# Nanobody swaps against a bacterial cytoplasmic protein

Target, a bacterial cytoplasmic protein or one domain of it: MEKTVLFAFRGDPLCFVHVLLNALDLKRRGQEGLIVLEGESVKLVGPMSESGHFLNPLYKKAKEAGLIYGACKACATKLDALAPIEKEGIPLVGDMANHPSMGAFIEKGYKIITF

Starting nanobody, numbered sequentially along the chain: EVQLVESGGGLVQTGDSLRLSCAASGSTSGISAMAWFRQAPGKQRELVARVRRSGLTAYADFAKVRFTISRDTAKQTVYLQMSSLRPEDTAVYYCAVNRGYDKYWGQGTQVTVSS

This is the structural model for those sequences.
């Protein structure tokens, strides 16, 4: 089974829609497509969780399917996004100086794609 | 359909250890992740830990040091080893699995930690 992790750094919802679409497409194809929220993308969690946000349907589908692996602990702290992330039950990941390690995924056989 | 049966809960004292078990039965092929959540009275259900088919784990901050999630893929069983229990760990602990786009829940097992 092919395994991919999508690291999202940009806080632009029009960029993030592609992260959500590709994670769901990988799952449709019988592969694993996980999402890691980094950088400014951590700020999207609050807005996306609101029913009126245009990403909300895709976000909910990805979240309910278990595709959101976690969010960068350092980035969420610095950008004041901890509360929405914790409210949504998204794990905070900080195994590399409070940031998510890409190397840890590579060791588990994941391909890395950054957005 | 997937059925989940939790066991191993109970009344213990501060500092004790417990091991929770959750066995999955039914249509268990295609389970992509197994997880533990907990819910204390009057509080929102919160993620404790998740383990994915790849072996990747994720933990809530309160669980990172004291709790360990593991699975036995042959038995389709997930475990939560809880150490150094505190009164604030008192909650109903729920097993959850992701299969396809669906999420399945167990009935829960009560853990009560007395001071």
């Amino acid at each position: 089974m092919e395994k991919t992790v999508l690291f999202a750094f940009r806080g632009d919802p029009l960029c993030f829609v592609h992260v959500l679409l590709n994670a769901l497409d990988l799952k449709r194809r019988g592969q694993e497509g996980l999402i890691v929220l980094e950088g400014e993308s951590v700020k999207l969690v609050g807005p996306m969780s609101e029913s009126g946000h245009f990403l909300n349907p895709l976000y909910k589908k990805a979240k309910e399917a278990g595709l959101i692996y976690g969010a960068c602990k350092a980035c969420a702290t610095k950008l004041d996004a901890l509360a929405p992330i914790e409210k949504e039950g998204i794990p905070l990941v900080g195994d590399m100086a409070n940031h998510p390690s890409m190397g840890a995924f590579i060791e588990k056989g994941y391909k890395i794609i950054t957005f | 359909e997937v059925q989940l049966v939790e066991s191993g809960g109970g009344l213990v004292q501060t500092g004790d250890s417990l091991r929770l078990s959750c066995a999955a039965s039914g249509s268990t092929s295609g389970i992509s992740a197994m997880a533990w959540f907990r819910q204390a009275p009057g509080k929102q259900r919160e993620l404790v830990a998740r383990v994915r088919r790849s072996g990747l784990t994720a933990y809530a901050d309160f669980a990172k040091v004291r709790f360990t999630i593991s699975r036995d893929t042959a038995k389709q069983t997930v475990y939560l080893q809880m150490s150094s229990l505190r009164p604030e760990d008192t909650a109903v602990y729920y097993c959850a699995v992701n299969r396809g786009y669906d999420k399945y829940w167990g009935q829960g097992t009560q853990v009560t930690v007395s001071s």

All structures and binding effects here are model predictions, not experimental findings.

## Step 1: R52F

The binder's Arg52, in CDR2, lies against target Leu34 and hydrogen-bonds to the target's Gly66 backbone. What happens when phenylalanine replaces it?

Result: The swap is predicted to boost binding, and this design becomes the parent sequence. Phe52 gives up the hydrogen bond but contacts both Leu34 and Tyr69 of the target, a hydrophobic patch that probably suits a ring better than a charge.

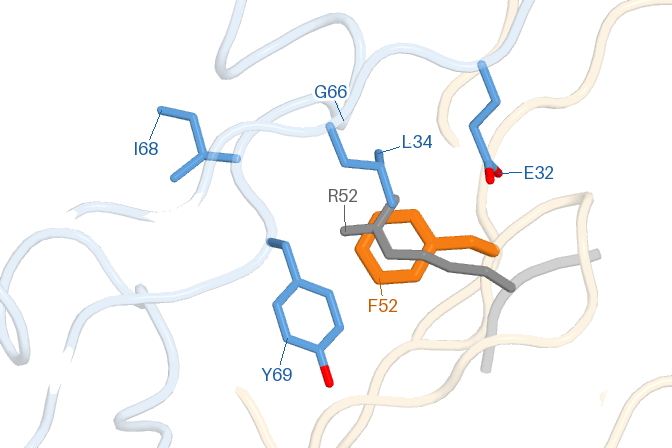
R52F near target Leu34, Gly66 and Tyr69, with the old side chain gray, the new one orange and target residues blue. Only one of the repeated predictions is pictured each time, with dashes for its possible hydrogen bonds; only those that persist from model to model count as bonds in the text.

## Step 2: L56R/A58K

In CDR2, Leu56 nestles among target Tyr69, Phe105, Lys108 and Tyr110, while Ala58 meets target Tyr69 and Pro91. How do two positive charges fare here?

Result: A much weaker binder is expected, with no reliable placement on the target. Either charge could clash with this largely nonpolar surface.

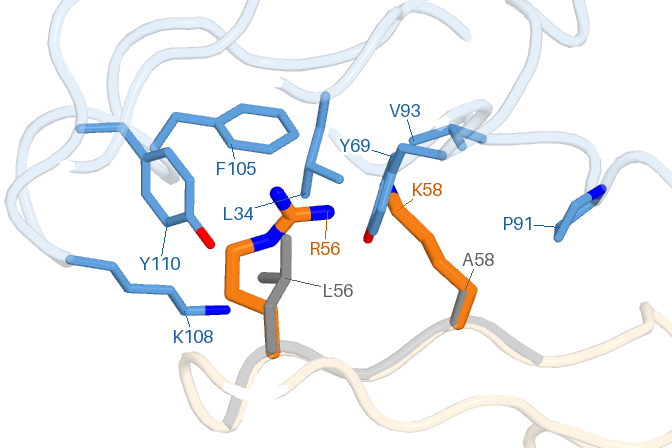
L56R/A58K overlaid on the parent's pose, near target Tyr69, Pro91, Phe105 and Tyr110.

## Step 3: R53N

Arg53 of CDR2 touches target Met1 and hydrogen-bonds to the target's Gly30 backbone. What does the shorter asparagine do?

Result: It is predicted to diminish binding, so Arg53 stays. Asn53 makes no lasting contact, probably for lack of reach.

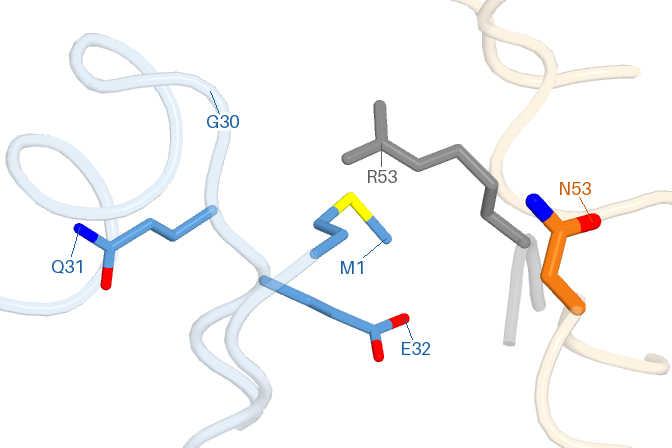
R53N near target Met1, Gly30 and Glu32.

## Step 4: F52Y/N98H/D102K

Phe52 contacts target Leu34 and Tyr69. In CDR3, Asn98 rests against target Ala65 and Gly66 and hydrogen-bonds to the target's Glu64 backbone, while Asp102 grazes that glutamate. What follows from swapping all three?

Result: This design is expected to be a stronger binder and becomes the parent sequence. Tyr52 and His98 keep the old contacts, and each adds a hydrogen bond to the Gly66 backbone. Lys102 stays peripheral but removes a negative charge near Glu64. Any of these could contribute.

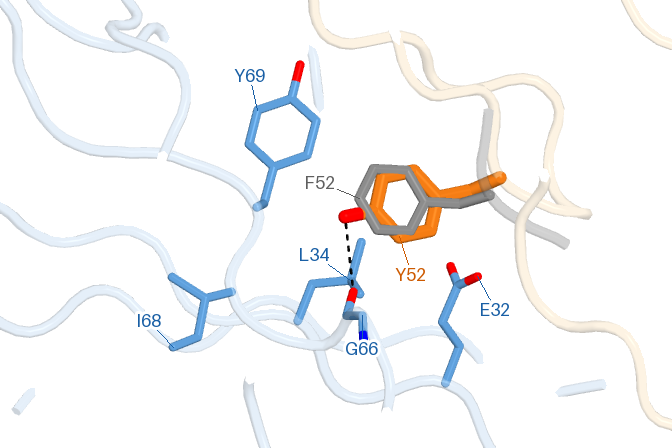
F52Y near target Leu34, Gly66 and Tyr69.

## Step 5: Y52A/Y59F/Y101M

Tyr52 engages target Leu34, Gly66 and Tyr69, and Tyr59 brushes target Pro91 and Leu92. Tyr101, in CDR3, lies against target Leu24, Lys27 and Lys61. What if all three tyrosines change?

Result: Predicted binding diminishes sharply, and the complex cannot be modelled reliably. Losing the rings at 52 and 101 is a plausible cause. The parent sequence stays.

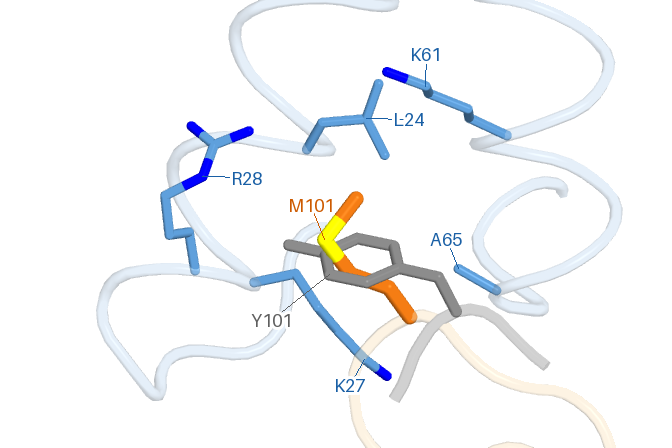
Y101M near target Leu24, Lys27 and Lys61.

## Step 6: R53Q/Y59H/Y101R

Arg53 now only skims target Met1 and Glu32, and Tyr59 skims target Pro91 and Leu92. Tyr101 lies against target Leu24, Lys27 and Lys61. How does this polar trio compare?

Result: The variant is expected to be a far weaker binder. Gln53 and His59 remain marginal, while Arg101 loses the ring's contacts and sits near the positive target Lys61. Repulsion may contribute, though no swap is isolated.

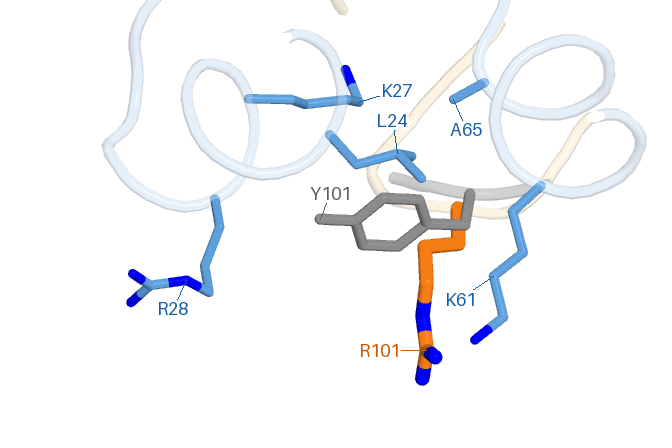
Y101R near target Leu24, Lys27 and Lys61.

## Step 7: R50H

Arg50 of CDR2 makes only glancing contact with target Ile68 and Pro91. What does histidine change?

Result: This single swap is predicted to diminish binding greatly, so Arg50 stays. His50 still grazes Pro91, and the contacts do not explain so large a loss.

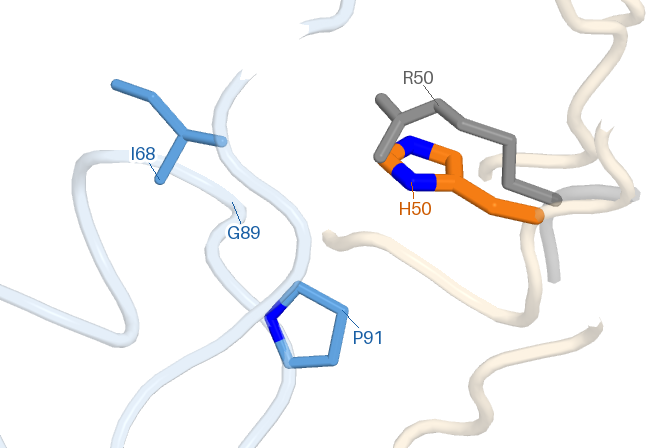
R50H near target Ile68, Gly89 and Pro91.

## Step 8: H98N/Y101F

His98 hydrogen-bonds to the backbone of target Glu64 and Gly66, and Tyr101 meets target Leu24, Lys27 and Lys61. What comes of restoring asparagine and removing the tyrosine's hydroxyl?

Result: Predicted binding is about the same, and the parent sequence stays. Asn98 keeps the bond to Glu64 but not to Gly66. Phe101 retains the ring's contacts and adds target Arg28, suggesting that the ring matters more than the hydroxyl.

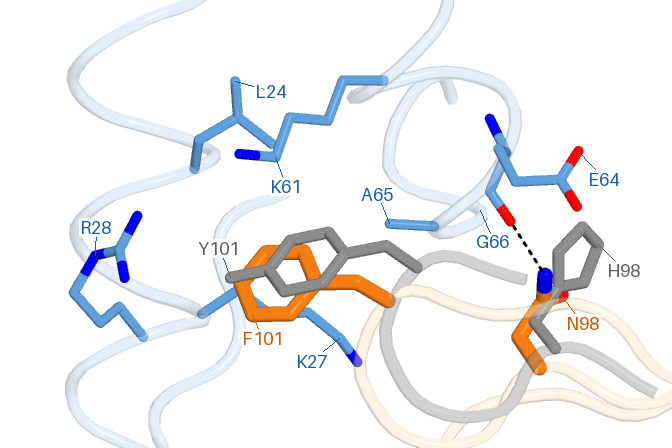
H98N/Y101F near target Leu24, Lys27, Arg28, Glu64 and Gly66.

## Step 9: A58Y

The binder's small Ala58 sits against target Tyr69 and Pro91. What does a large ring do here?

Result: No real change in binding is predicted, so Ala58 stays. Tyr58 additionally reaches target Leu92 and Val93 and hydrogen-bonds to the Leu92 backbone. However, the binder's Tyr52 and Lys64 lose their hydrogen bonds to the target backbone, which may cancel the gain.

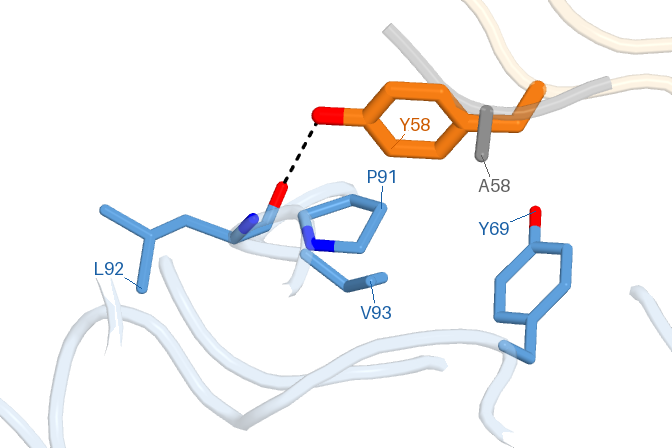
A58Y near target Tyr69, Pro91, Leu92 and Val93.

## Step 10: Y101V

Tyr101 spans the target's helical residues Leu24, Lys27 and Lys61. How does the compact, hydrophobic valine compare?

Result: A weaker binder is expected, and Tyr101 is kept. Val101 contacts only target Ala65. A broad ring can probably cover the leucine and the nonpolar lysine stems in a way valine cannot.

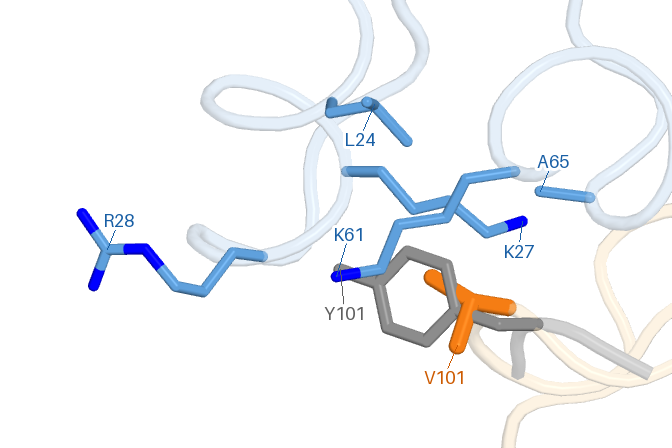
Y101V near target Leu24, Lys27, Lys61 and Ala65.

## Step 11: R50M/T57F/G100W

Arg50 grazes target Ile68 and Pro91. Thr57 and Gly100 hydrogen-bond through their backbones to target Tyr69 and Lys27, respectively. What do three hydrophobic replacements bring?

Result: Together they are predicted to diminish binding severely. Phe57 keeps its backbone bond, but Trp100 loses the bond to Lys27 and Met50 has no stable contact. Given step 7, removing Arg50 may account for much of this.

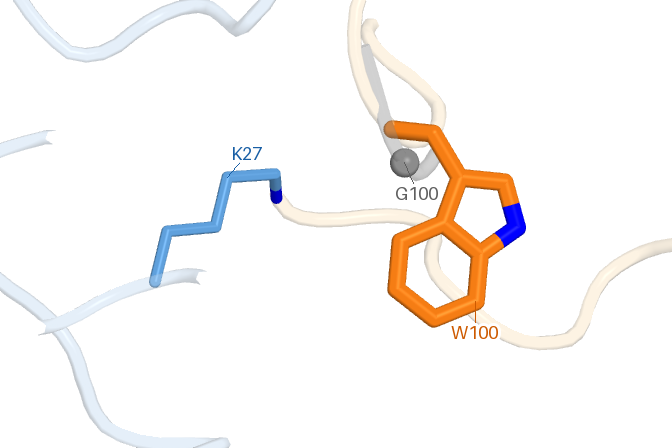
G100W near target Lys27.

## Step 12: R50N/H98G

Arg50 lightly touches target Ile68 and Pro91, while His98 grips the target backbone at Glu64 and Gly66. What happens when both shrink?

Result: The design is expected to be a much weaker binder. Asn50 only brushes Pro91, Gly98 loses contact, and the salt bridge from binder Asp61 to target Lys73 disappears. Either swap could be responsible.

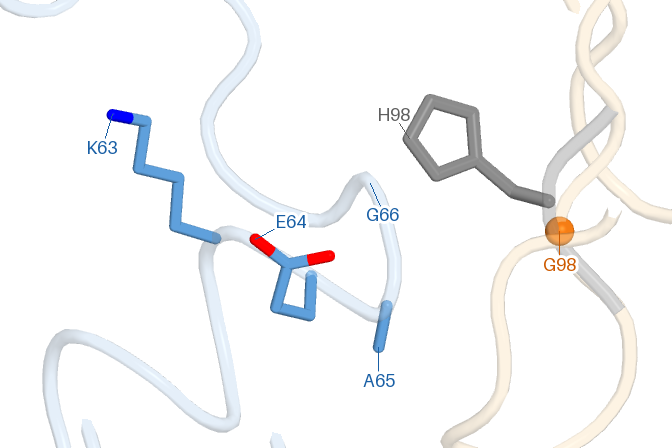
H98G near target Glu64, Ala65 and Gly66.

## Step 13: Y52T/G100H

Tyr52 covers target Leu34 and Tyr69 and bonds to target Gly66, while Gly100's backbone bonds to target Lys27. How do threonine and histidine fare?

Result: Predicted binding falls steeply. Thr52 retains only Tyr69, and His100 loses the bond to Lys27. Threonine is probably too short to span the patch, though both swaps may matter.

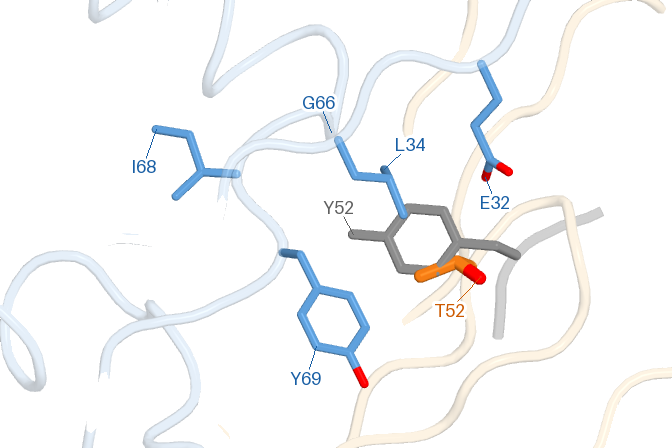
Y52T near target Leu34, Gly66 and Tyr69.

## Step 14: R99A

Arg99 of CDR3 has no persistent contact with the target. What does trimming it to alanine do?

Result: Binding is predicted to be essentially unchanged, and the parent sequence stays. Ala99 makes no lasting contact either, so this side chain appears to contribute little.

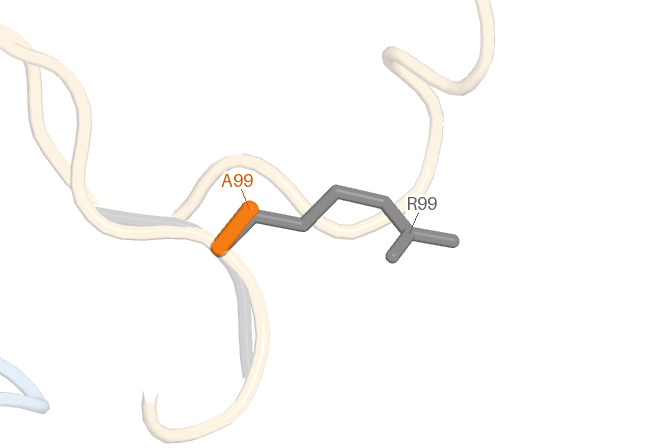
R99A, with no target residue close enough to be drawn.

## Step 15: Y52D/L56D/G100S

Tyr52 and Leu56 together cover target Leu34, Tyr69, Phe105, Lys108 and Tyr110, and Gly100 bonds to target Lys27. What is the effect of two aspartates and a serine?

Result: A far weaker binder is expected, with no dependable binding position. As in step 2, charges on this mostly hydrophobic patch are a likely cause.

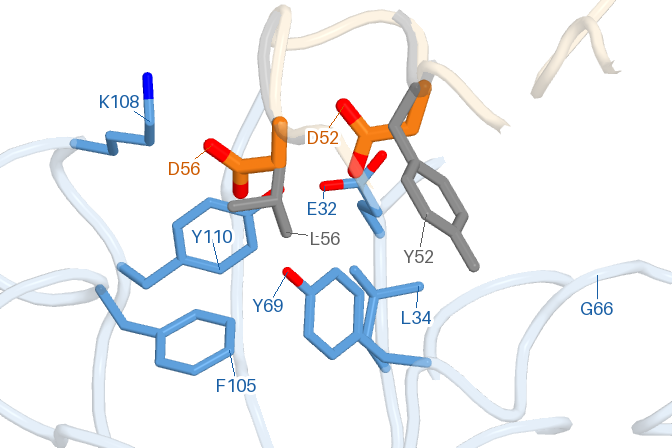
Y52D and L56D overlaid on the parent's pose, near target Leu34, Tyr69, Phe105 and Tyr110.

## Step 16: M34S/K103M

The binder's Met34, in CDR1, has no steady contact, while Lys103 of CDR3 leans on target Glu64. What do serine and methionine do in their places?

Result: The pair is predicted to boost binding and gives the new parent sequence. Ser34 stays off the target, Met103 still meets Glu64, and the binder's Tyr101 now also reaches target Ala65. The contacts do little to explain the gain, and neither swap can be credited alone.

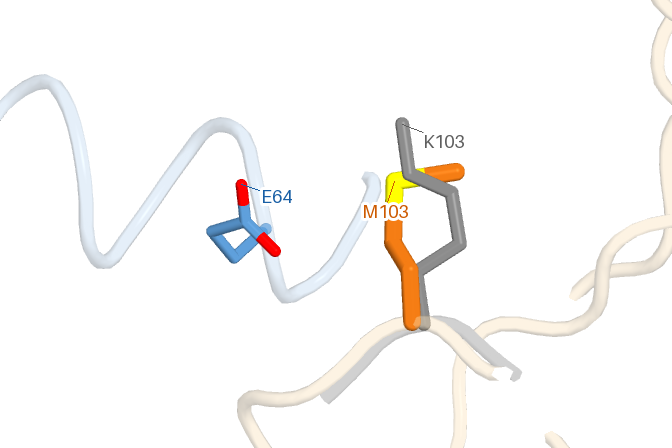
K103M near target Glu64.

## Step 17: S32H/G100N

In this parent, the binder's Ser32 (CDR1) and Gly100 both just skim target Lys27 and Ala65. How do larger polar side chains compare?

Result: They are predicted to diminish binding and are not kept. His32 settles against Ala65 and Asn100's backbone bonds to Lys27, but Tyr101 loses its Ala65 contact. Crowding is possible, though the cause is unclear.

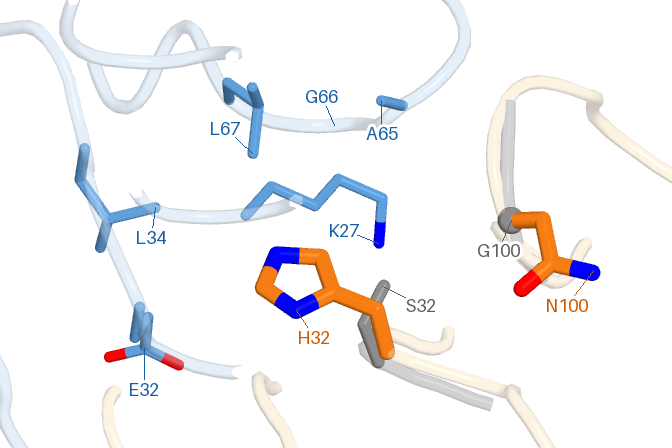
S32H/G100N near target Lys27, Ala65 and Gly66.

## Step 18: A58R/H98V

Ala58 touches target Tyr69 and Pro91, and His98 bonds to the backbone of target Glu64 and Gly66. What do arginine and valine offer?

Result: This variant is expected to be a much weaker binder. Arg58 adds a hydrogen bond to the target's Leu92 backbone, but Val98's side chain cannot replace histidine's bonds. The binder's Tyr52, Thr57 and Lys64 also lose hydrogen bonds, suggesting a wider disturbance from either swap.

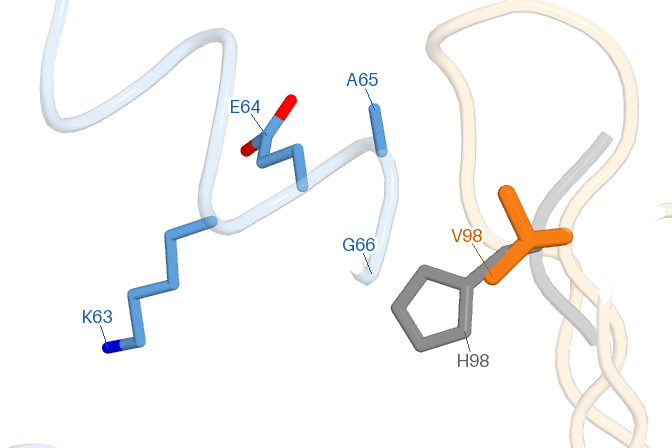
H98V near target Glu64, Ala65 and Gly66.

## Step 19: H98K/Y101N

His98 holds the target's Glu64 to Gly66 stretch, and Tyr101 contacts target Leu24, Lys27, Lys61 and Ala65. What happens with lysine and asparagine?

Result: Predicted binding diminishes drastically, and no trustworthy complex emerges. Disrupting two CDR3 anchors at once probably explains this. The parent sequence stays.

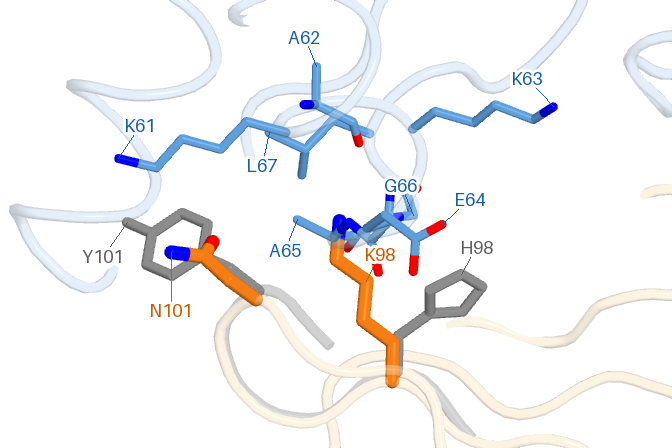
H98K/Y101N overlaid on the parent's pose, near target Lys61, Glu64, Ala65 and Gly66.

## The final design

The best design comes from step 16 and carries M34S/R52Y/N98H/D102K/K103M. It is expected to be a much stronger binder than the start, and its interface is modelled with confidence.

Final sequence: EVQLVESGGGLVQTGDSLRLSCAASGSTSGISASAWFRQAPGKQRELVARVYRSGLTAYADFAKVRFTISRDTAKQTVYLQMSSLRPEDTAVYYCAVHRGYKMYWGQGTQVTVSS

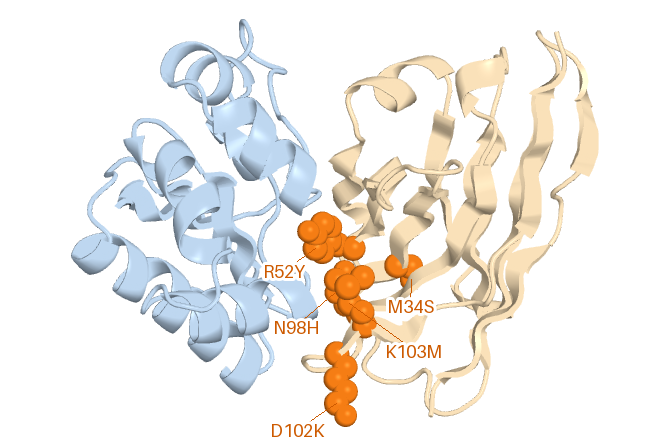
The final complex, with the target pale blue, the binder pale orange and side chains that differ from the start as orange spheres.

## What this target wants

In CDR2, the predictions favor an aromatic ring at 52 against target Leu34 and Tyr69, and leucine at 56 among target Tyr69, Phe105 and Tyr110. Position 58 accepts alanine or tyrosine beside target Pro91. Arg50 and Arg53 are favored despite their light contacts. The final model also retains hydrogen bonds from binder Ser54, Thr57 and Lys64, and the salt bridge from binder Asp61 to target Lys73.

In CDR3, they favor histidine or asparagine at 98 to bond with the target backbone around Glu64, glycine at 100, and an aromatic ring at 101 across target Leu24, Lys27 and Lys61. Met103 is favored together with Ser34 in CDR1, and position 99 tolerates alanine.

The predictions argue against replacing Arg50 or shrinking the ring at 101. They also disfavor small residues at 52 and charges at 52, 56, 58, 98 or 101, although that evidence comes mostly from combined swaps.